# Mutating an antibody Fv against a cupin type-2 domain-containing protein

Target, a cupin type-2 domain-containing protein from Pseudomonadota (possibly one domain of it): MKLAAGGKIPPHTHPDERVTTVLSGTLFVGFGATFDETGMVSIPTGAVYVAPAQTPHYVWAKDGAVSYQEMGIGPTGTSFIPAKSPP

Starting heavy (HC) and light (LC) chains, each numbered sequentially: VH: EVQLVESGGGLVKPGGSLKLSCAASGFTITDHDMSWVRQTPEKRLEWVAMIIRKTGKKYYPDSVKGRFTISRDNAKNTLYLQMSSLRSEDTAMYYCARVTDFGTFDYWGQGTLVTVSA VL: DIQMTQSPASQSASLGESVTITCLASQTIIKLVAWYQQKPGKSPQLLIYAADFLADGVPSRFSGSGSGTKFSFKISSLQAEDFVSYYCQQTLNIPLTFGGGTKLEIK

This is the structural model for those sequences.
């Protein structure tokens, strides 16, 4: 998976646990159903994070392009969480 | 109600500069990512700038990088686009737009026309 | 950059018919596609995001589908006001990019 600088994947879930290894750049990760840039954790090149099954999370290439590899046992899928726009 | 009102468009010669404004009402500009999107005379839509709500991080396509600057005045609830080194291909209707967490544009202004002509 | 190839460029149809518009992404965008309507002289309006979520207030005759690289946008039971222009947009990567548009014309 490759995100250009500024690329985002909004809140979503997977049916299986996903283990993500950052191959280049720095990936910003947050957990929850609403995108919150202020609480995200940086995952540098060579580091790993885990999204448990059915756990809402989101990612952002805040500081530059990032490439990463996701691994899971399956069945695989991605379910986005509909936006609720506050005023 | 959410409203976005652009201003500052006009006729400018190549190499010139222009600053666009977008007055926002019905929401606080620092609670949403904000963007400029242009529509060319051929009706193509092109994204040209984005500013991220809390951090103020800015993004541009290569076509305008180094020539355009997005900024905001939070006290005035106003978004800006400073354009310099303008080219004929920058001729377009410029829209101010609010960005959702999905990277979509849920509210747009009416647009302001920029014409770059010798 | 992710290119969005939208087809057809124009489409004729009659009131009450259904039409489908297609966008092809040059690489996978998961389901991160949006569809906009633009009436003449007006700014675009968001209809669909994340391939198949309807934006608030959008009539149910509009729908979207697809994943990966191929996406479809469908209007069922065409109304007179639907004969305008439509655009897709990928929302995964910067630069955010749009399809070339489809003009829907009444027969």
């Amino acid at each position: 998976m490759k995100l250009a600088a500024g690329g985002k994947i909004p809140p979503h879930t997977h049916p299986d646990e996903r283990v993500t290894t950052v191959l280049s750049g720095t990936l910003f990760v947050g957990f929850g159903a609403t995108f919150d840039e202020t609480g995200m954790v940086s995952i540098p090149t060579g580091a790993v994070y885990v999204a448990p099954a059915q756990t809402p999370h989101y990612v952002w290439a805040k500081d530059g392009a990032v490439s990463y590899q996701e691994m899971g046992i399956g069945p695989t899928g991605t379910s986005f969480i509909p936006a609720k726009s506050p005023p | 109600e959410v409203q976005l009102v652009e201003s500052g468009g006009g006729l400018v010669k190549p190499g010139g500069s222009l600053k666009l404004s977008c007055a926002a009402s019905g929401f606080t500009i620092t609670d949403h990512d904000m963007s400029w999107v242009r529509q060319t005379p051929e009706k193509r839509l092109e994204w040209v700038a984005m500013i991220i709500r809390k951090t103020g991080k800015k993004y541009y396509p290569d076509s305008v990088k180094g020539r355009f600057t997005i900024s905001r005045d939070n006290a005035k609830n106003t978004l800006y686009l400073q354009m310099s080194s303008l080219r004929s291909e920058d001729t377009a209707m410029y829209y101010c737009a609010r960005v959702t967490d999905f990277g979509t544009f849920d509210y747009w202004g009416q647009g302001t026309l920029v014409t770059v002509s010798a | 950059d992710i290119q969005m190839t939208q087809s057809p460029a124009s489409q004729s149809a009659s009131l009450g018919e259904s039409v489908t518009i297609t966008c092809l992404a040059s690489q996978t965008i998961i389901k991160l596609v949006a569809w906009y309507q633009q009436k003449p002289g007006k700014s675009p309006q968001l209809l669909i995001y994340a391939a198949d979520f309807l934006a608030d207030g959008v009539p149910s005759r509009f729908s979207g589908s697809g994943s990966g690289t191929k996406f479809s946008f469908k209007i069922s039971s065409l109304q007179a006001e639907d004969f305008v222009s439509y655009y897709c947009q990928q929302t995964l990567n910067i630069p955010l990019t749009f399809g070339g548009g489809t003009k829907l014309e009444i027969k």

All structures and binding changes here are computational predictions, not measurements.

## Trial 1: HC Lys54→Ser and HC Thr55→Tyr

Q: Is this variant predicted to bind more tightly than the starting design?

A: No, predicted binding is essentially unchanged. HC Ser54 keeps the backbone hydrogen bond to target Glu37 and adds its own, but leaves Thr38. HC Tyr55 trades target Glu37 for Lys62. HC Arg53 gains a salt bridge to target Glu37, while HC Lys57 loses its bridge to Asp63. Gains and losses may cancel, and the start remains the working design.

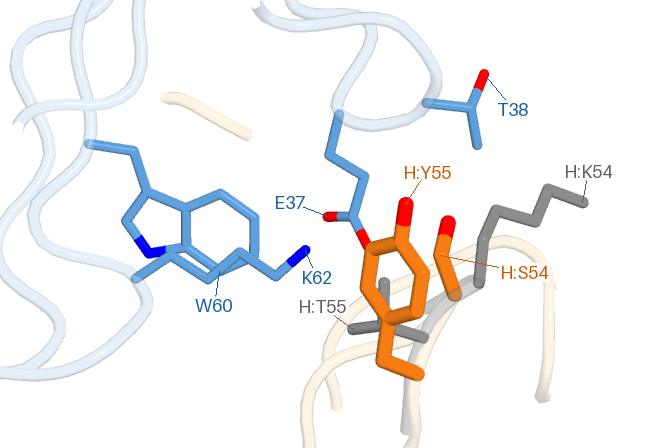
HC Lys54→Ser and Thr55→Tyr, old side chains gray and new orange, with target Glu37, Thr38, Trp60 and Lys62 in blue. Here and below, any dashes link polar atoms that lie close in one sampled model; some don't hold up in repeat predictions, and the text doesn't count them.

## Trial 2: HC Arg53→Ile and HC Lys57→Arg

Q: Would this variant be preferred over the working design?

A: No, the working design is predicted to bind better. HC Ile53 cannot make arginine's hydrogen bond to the target's Phe35 backbone, and HC Tyr59 loses its bond to target Trp60. HC Arg57 preserves the salt bridge to target Asp63, so the missing hydrogen bonds may be the cost.

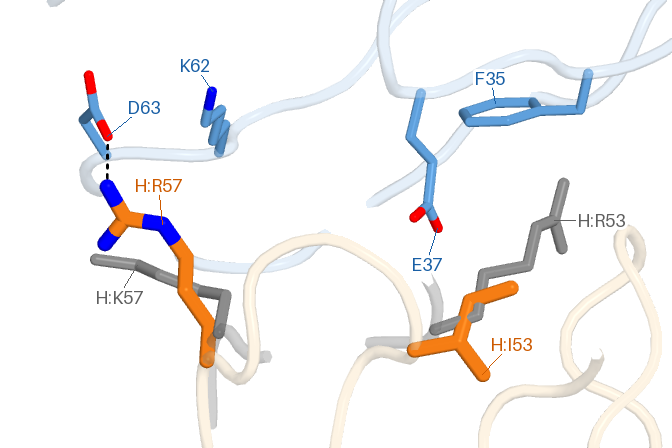
HC Arg53→Ile and Lys57→Arg with target Phe35, Glu37, Lys62 and Asp63.

## Trial 3: HC Tyr59→Thr and HC Phe102→Leu

Q: Were the binder to carry these mutations, how would it fare?

A: Likely far worse than the working design. HC Tyr59 lay against target Ala5, Gly6 and Trp60, and HC Phe102 against target Pro10, Phe80 and Ala83. Removing both rings plausibly strips away packing, but the variant cannot be placed reliably, so its contacts are unknown.

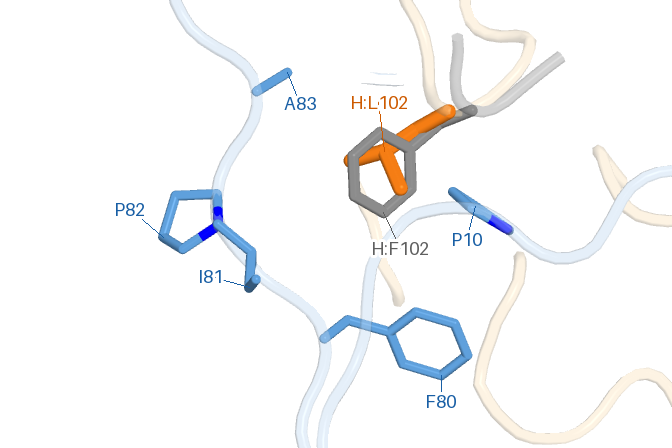
HC Phe102→Leu with target Pro10, Phe80 and Ala83.

## Trial 4: HC Phe102→Tyr and LC Phe53→His

Q: Does this pair tighten predicted binding?

A: No; modelled binding is weaker. HC Tyr102 retains its packing and adds a hydrogen bond to the target's Ile81 backbone. The smaller, more polar LC His53 keeps target Pro82 but loses Phe80. That loss, with hydrogen bonds lost at target Glu37 and Trp60, may outweigh the gain.

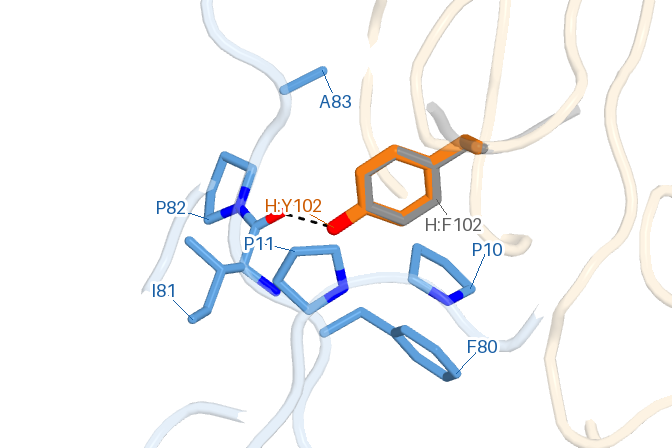
HC Phe102→Tyr with target Pro10, Phe80, Ile81 and Ala83.

## Trial 5: LC Ile30→Ala and LC Phe53→Trp

Q: Would these mutations be preferred for engaging the target?

A: No, the working design is expected to bind far better. LC Ile30 touched target Met1, Ile9, Thr78 and Phe80, whereas alanine makes no lasting contact. LC Trp53 adds target Ile81 to its existing partners, apparently too little to repay uncovering that largely hydrophobic patch.

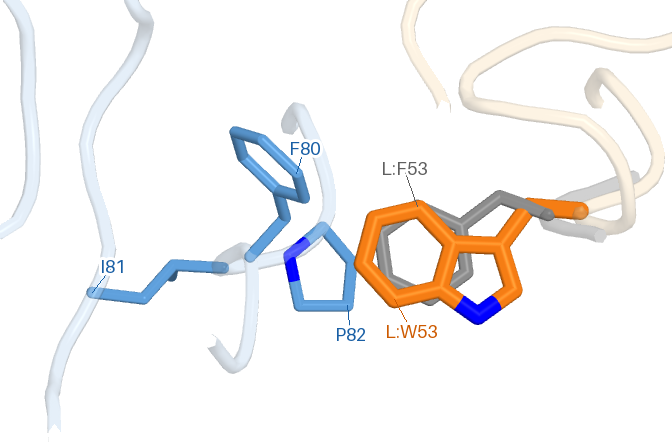
LC Phe53→Trp with target Phe80, Ile81 and Pro82.

## Trial 6: HC Ile52→Val and LC Leu32→Phe

Q: How would a binder with this pair fare?

A: Likely worse than the working design. HC Val52 still meets target Trp60. LC Phe32 keeps target Pro10 and Phe80 and reaches Ile9, but LC Ile30 loses target Ile9 and Thr78, suggesting that the ring crowds its neighbor.

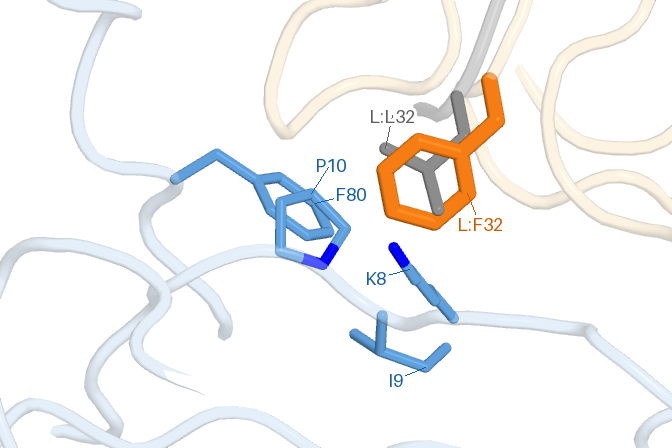
LC Leu32→Phe with target Ile9, Pro10 and Phe80.

## Trial 7: HC Thr55→Ser and LC Leu32→Arg

Q: Is this variant expected to bind more tightly?

A: No; predicted binding is far weaker. HC Thr55 hydrogen-bonded to target Glu37, and LC Leu32 rested on target Pro10 and Phe80. A charge beside those nonpolar rings is a plausible problem, though no dependable structure of the variant emerges to confirm it.

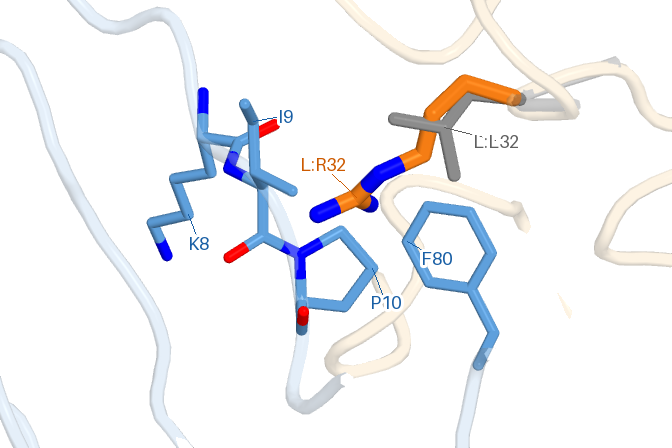
LC Leu32→Arg, laid onto the earlier design's pose, with target Ile9, Pro10 and Phe80.

## Trial 8: HC His32→Tyr and LC Ile94→Leu

Q: Would this variant be favored over the working design?

A: Yes, it is predicted to bind better. HC Tyr32, like the histidine, only grazes target Pro86 and Pro87. LC Leu94, in CDR-L3, keeps target Gly6 but loses Ala5. The contacts do not explain the gain. Both mutations enter the working design.

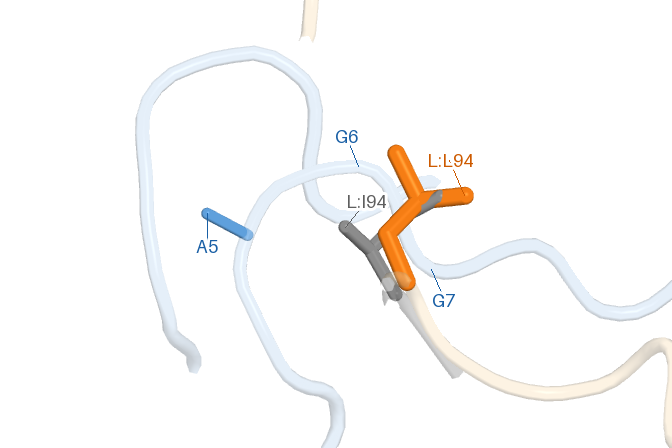
LC Ile94→Leu with target Ala5, Gly6 and Gly7.

## Trial 9: HC Thr55→Ser and HC Lys57→Ile

Q: Were CDR-H2 to carry these mutations, how would the binder fare?

A: Likely better than the working design. There, HC Thr55 only brushes target Glu37, whereas serine hydrogen-bonds to it through backbone and side chain. HC Ile57 keeps lysine's contact with target Lys62 and adds Trp60, a natural partner for a nonpolar side chain. Either change could help, and both are carried forward.

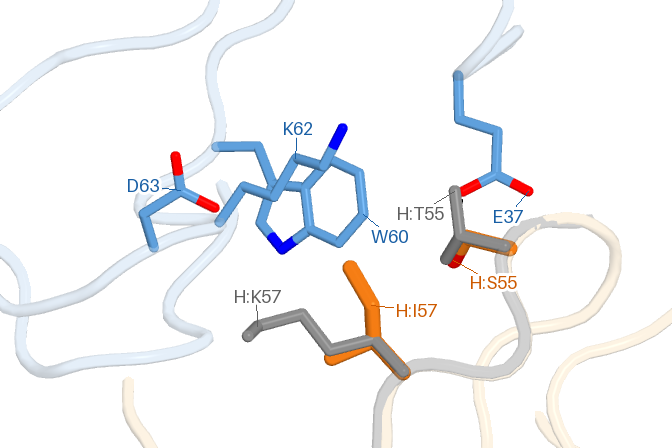
HC Thr55→Ser and Lys57→Ile with target Glu37, Trp60 and Lys62.

## Trial 10: HC Ser55→Thr and LC Leu94→Ile

Q: Does restoring these starting residues tighten predicted binding?

A: No; computed binding is weaker. HC Thr55 keeps the hydrogen bonds to target Glu37 and adds packing, while LC Ile94 regains target Ala5. These added contacts leave the decline unexplained.

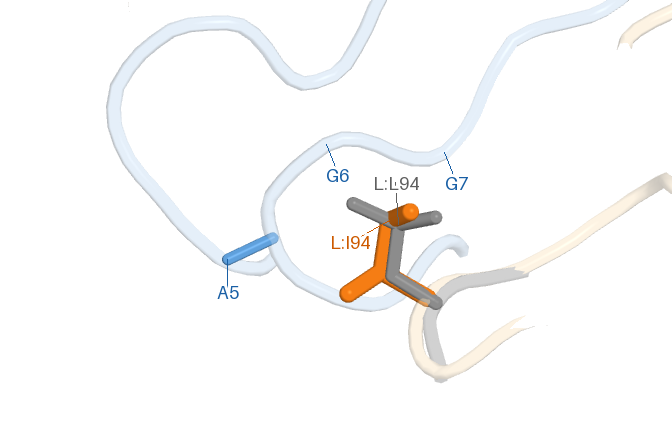
LC Leu94→Ile with target Ala5, Gly6 and Gly7.

## Trial 11: HC Lys54→Asn and LC Asp56→Tyr

Q: Would this variant be preferred over the working design?

A: No; neither is predicted to bind better. HC Asn54 loses the backbone hydrogen bond to target Glu37 but touches Thr38. LC Tyr56 exchanges a hydrogen bond to target Ser85 for contact with Pro86. The trades appear to balance, and neither mutation is kept.

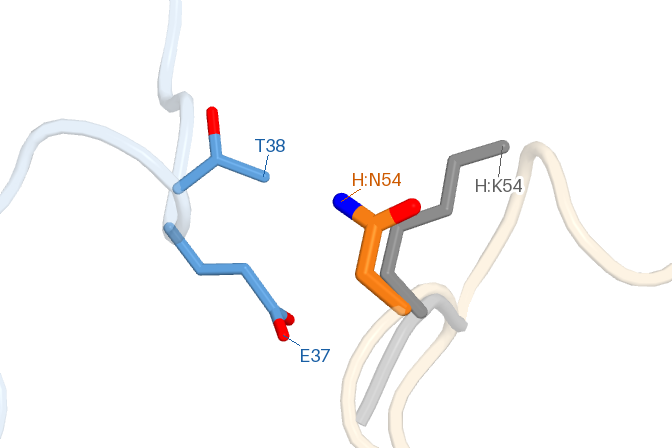
HC Lys54→Asn with target Glu37 and Thr38.

## Trial 12: LC Tyr49→Gln and LC Leu92→Val

Q: How would the binder fare with these mutations?

A: Likely worse than the working design. In the framework, LC Gln49 gives up tyrosine's packing and hydrogen bond at target Ala83. LC Val92 keeps its backbone bond to target Lys8 but seems too short to reach Met1, Leu3 and Ile9. Either loss could matter.

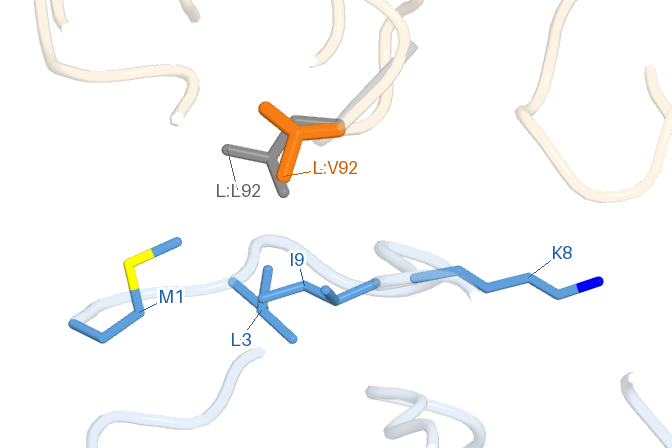
LC Leu92→Val with target Met1, Leu3, Lys8 and Ile9.

## Trial 13: LC Phe53→Pro and LC Leu94→Ile

Q: Is tighter binding predicted for this pair?

A: No; binding is expected to weaken. LC Pro53 loses the aromatic ring's hold on target Phe80 and Pro82, a plausible cost. LC Ile94 regains target Ala5, but it also featured in trial 10's decline and may contribute.

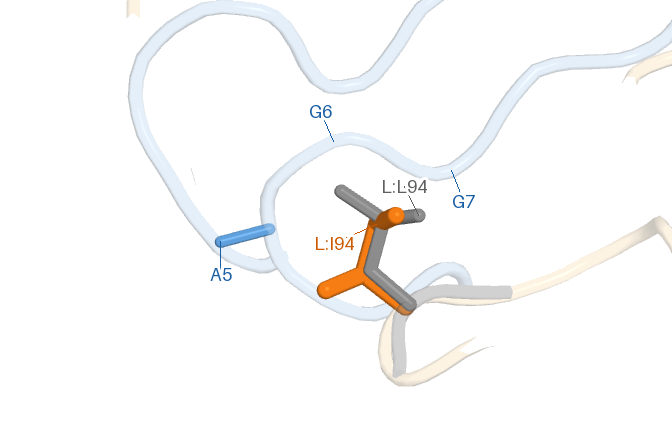
LC Leu94→Ile beside target Ala5, Gly6 and Gly7.

## Trial 14: HC Asp31→Asn and HC Gly103→Tyr

Q: Would this variant be preferred for engaging the target?

A: Yes, it is modelled to bind better. Where glycine made no lasting contact, HC Tyr103 in CDR-H3 lies against target Lys8 and hydrogen-bonds to the Gly6 backbone. Target Lys8 also gains a bond to the HC Asp101 backbone while losing its salt bridge with HC Asp33. HC position 31 has no stable contact before or after, so the tyrosine is the likelier contributor, though it is not tested alone. Both mutations are kept.

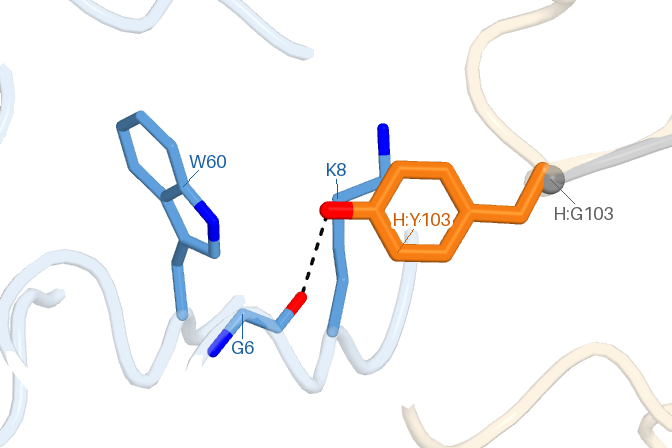
HC Gly103→Tyr with target Gly6, Lys8 and Trp60.

## Trial 15: LC Ala50→Met and LC Asn93→Ala

Q: Were the binder to carry this pair, how would it fare?

A: Likely far worse than the working design. LC Ala93 loses asparagine's packing against target Leu3 and Ala4 and its hydrogen bond to the Ala4 backbone. LC Met50 newly reaches target Phe80 while HC Phe102 loses it, hinting at competition for that ring.

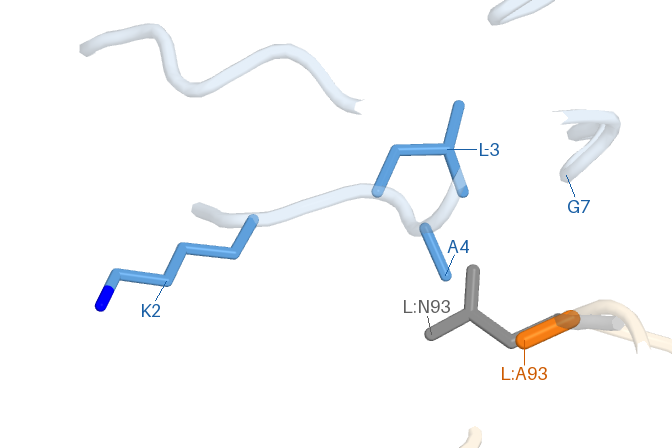
LC Asn93→Ala with target Leu3, Ala4 and Gly7.

## Trial 16: HC Ile52→Leu and HC Phe102→Leu

Q: Do these leucines tighten predicted binding?

A: No; modelled binding is far weaker. HC Leu102 keeps target Pro10 and Ala83 but loses Phe80. HC Leu52 retains target Trp60 and adds Glu37, yet HC Tyr59 stops packing against that tryptophan. Lost aromatic contact at both sites may explain the drop.

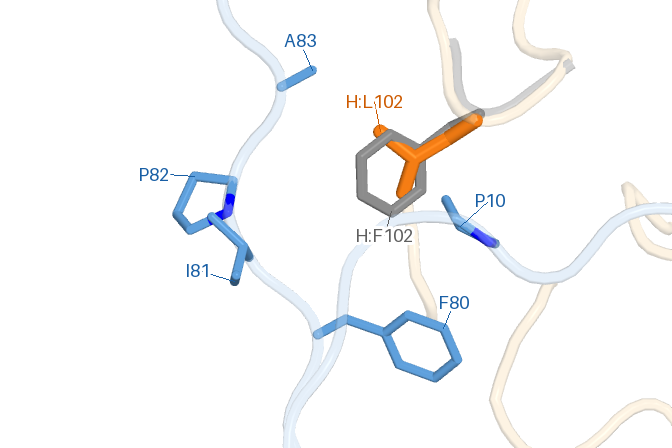
HC Phe102→Leu beside target Pro10, Phe80 and Ala83.

## Trial 17: HC Tyr103→Gln and LC Phe53→Tyr

Q: Would this variant be favored over the working design?

A: No, the working design is predicted to bind better. HC Gln103 still touches target Lys8 but loses the Gly6 hydrogen bond, and HC Asp101 loses its backbone bond to that lysine. LC Tyr53 keeps its packing and bonds to the target's Phe80 backbone. This and other gains apparently fail to compensate.

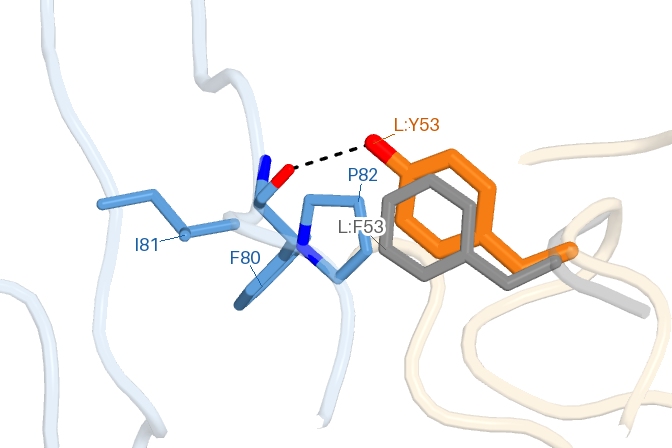
LC Phe53→Tyr with target Phe80, Ile81 and Pro82.

## Trial 18: HC Phe102→Leu and LC Asp56→Glu

Q: How would a binder with these mutations fare?

A: Likely worse than the working design. HC Leu102 again loses target Phe80. Neither acidic residue at LC position 56 holds a contact here, which points toward the missing ring without proving it responsible.

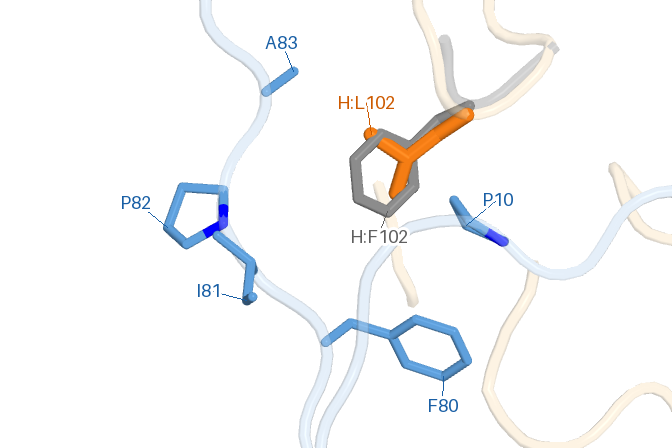
HC Phe102→Leu with target Pro10 and Phe80 through Ala83.

## The resulting design

The best design comes from trial 14 and is predicted to bind far better than the start. It carries HC Asp31→Asn, His32→Tyr, Thr55→Ser, Lys57→Ile and Gly103→Tyr, plus LC Ile94→Leu.

Its sequence: VH: EVQLVESGGGLVKPGGSLKLSCAASGFTITNYDMSWVRQTPEKRLEWVAMIIRKSGIKYYPDSVKGRFTISRDNAKNTLYLQMSSLRSEDTAMYYCARVTDFYTFDYWGQGTLVTVSA VL: DIQMTQSPASQSASLGESVTITCLASQTIIKLVAWYQQKPGKSPQLLIYAADFLADGVPSRFSGSGSGTKFSFKISSLQAEDFVSYYCQQTLNLPLTFGGGTKLEIK

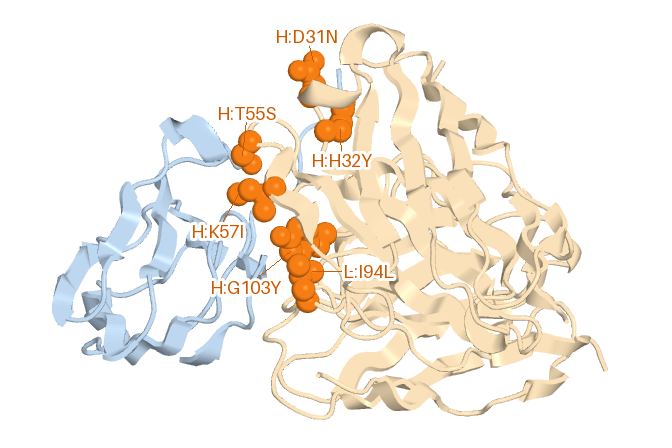
The whole final complex, target pale blue and binder pale orange, with side chains that differ from the start as orange spheres.

## What this target wants

Because every trial pairs mutations, preferences at single positions are inferences. The predictions favor nonpolar cover around target Ile9, Pro10 and Phe80, with aliphatic side chains at LC Ile30, Leu32 and Leu92 and aromatic rings at HC Phe102 and LC Phe53. Nearby, LC Tyr49 holds target Ala83.

Along target Leu3 to Lys8, they favor side chains that both pack and hydrogen-bond to backbone, namely LC Asn93 and HC Tyr103, with leucine over isoleucine at LC position 94. In CDR-H2, they favor a small hydroxyl side chain, HC Ser55, beside target Glu37, and hydrophobic or aromatic HC Ile52, Ile57 and Tyr59 around target Trp60 and Lys62.

They disfavor shortening the hydrophobic anchors, removing the aromatic rings, and placing charge or extra bulk at LC position 32. An added contact is no guarantee of better predicted binding, especially when a neighboring residue loses its own.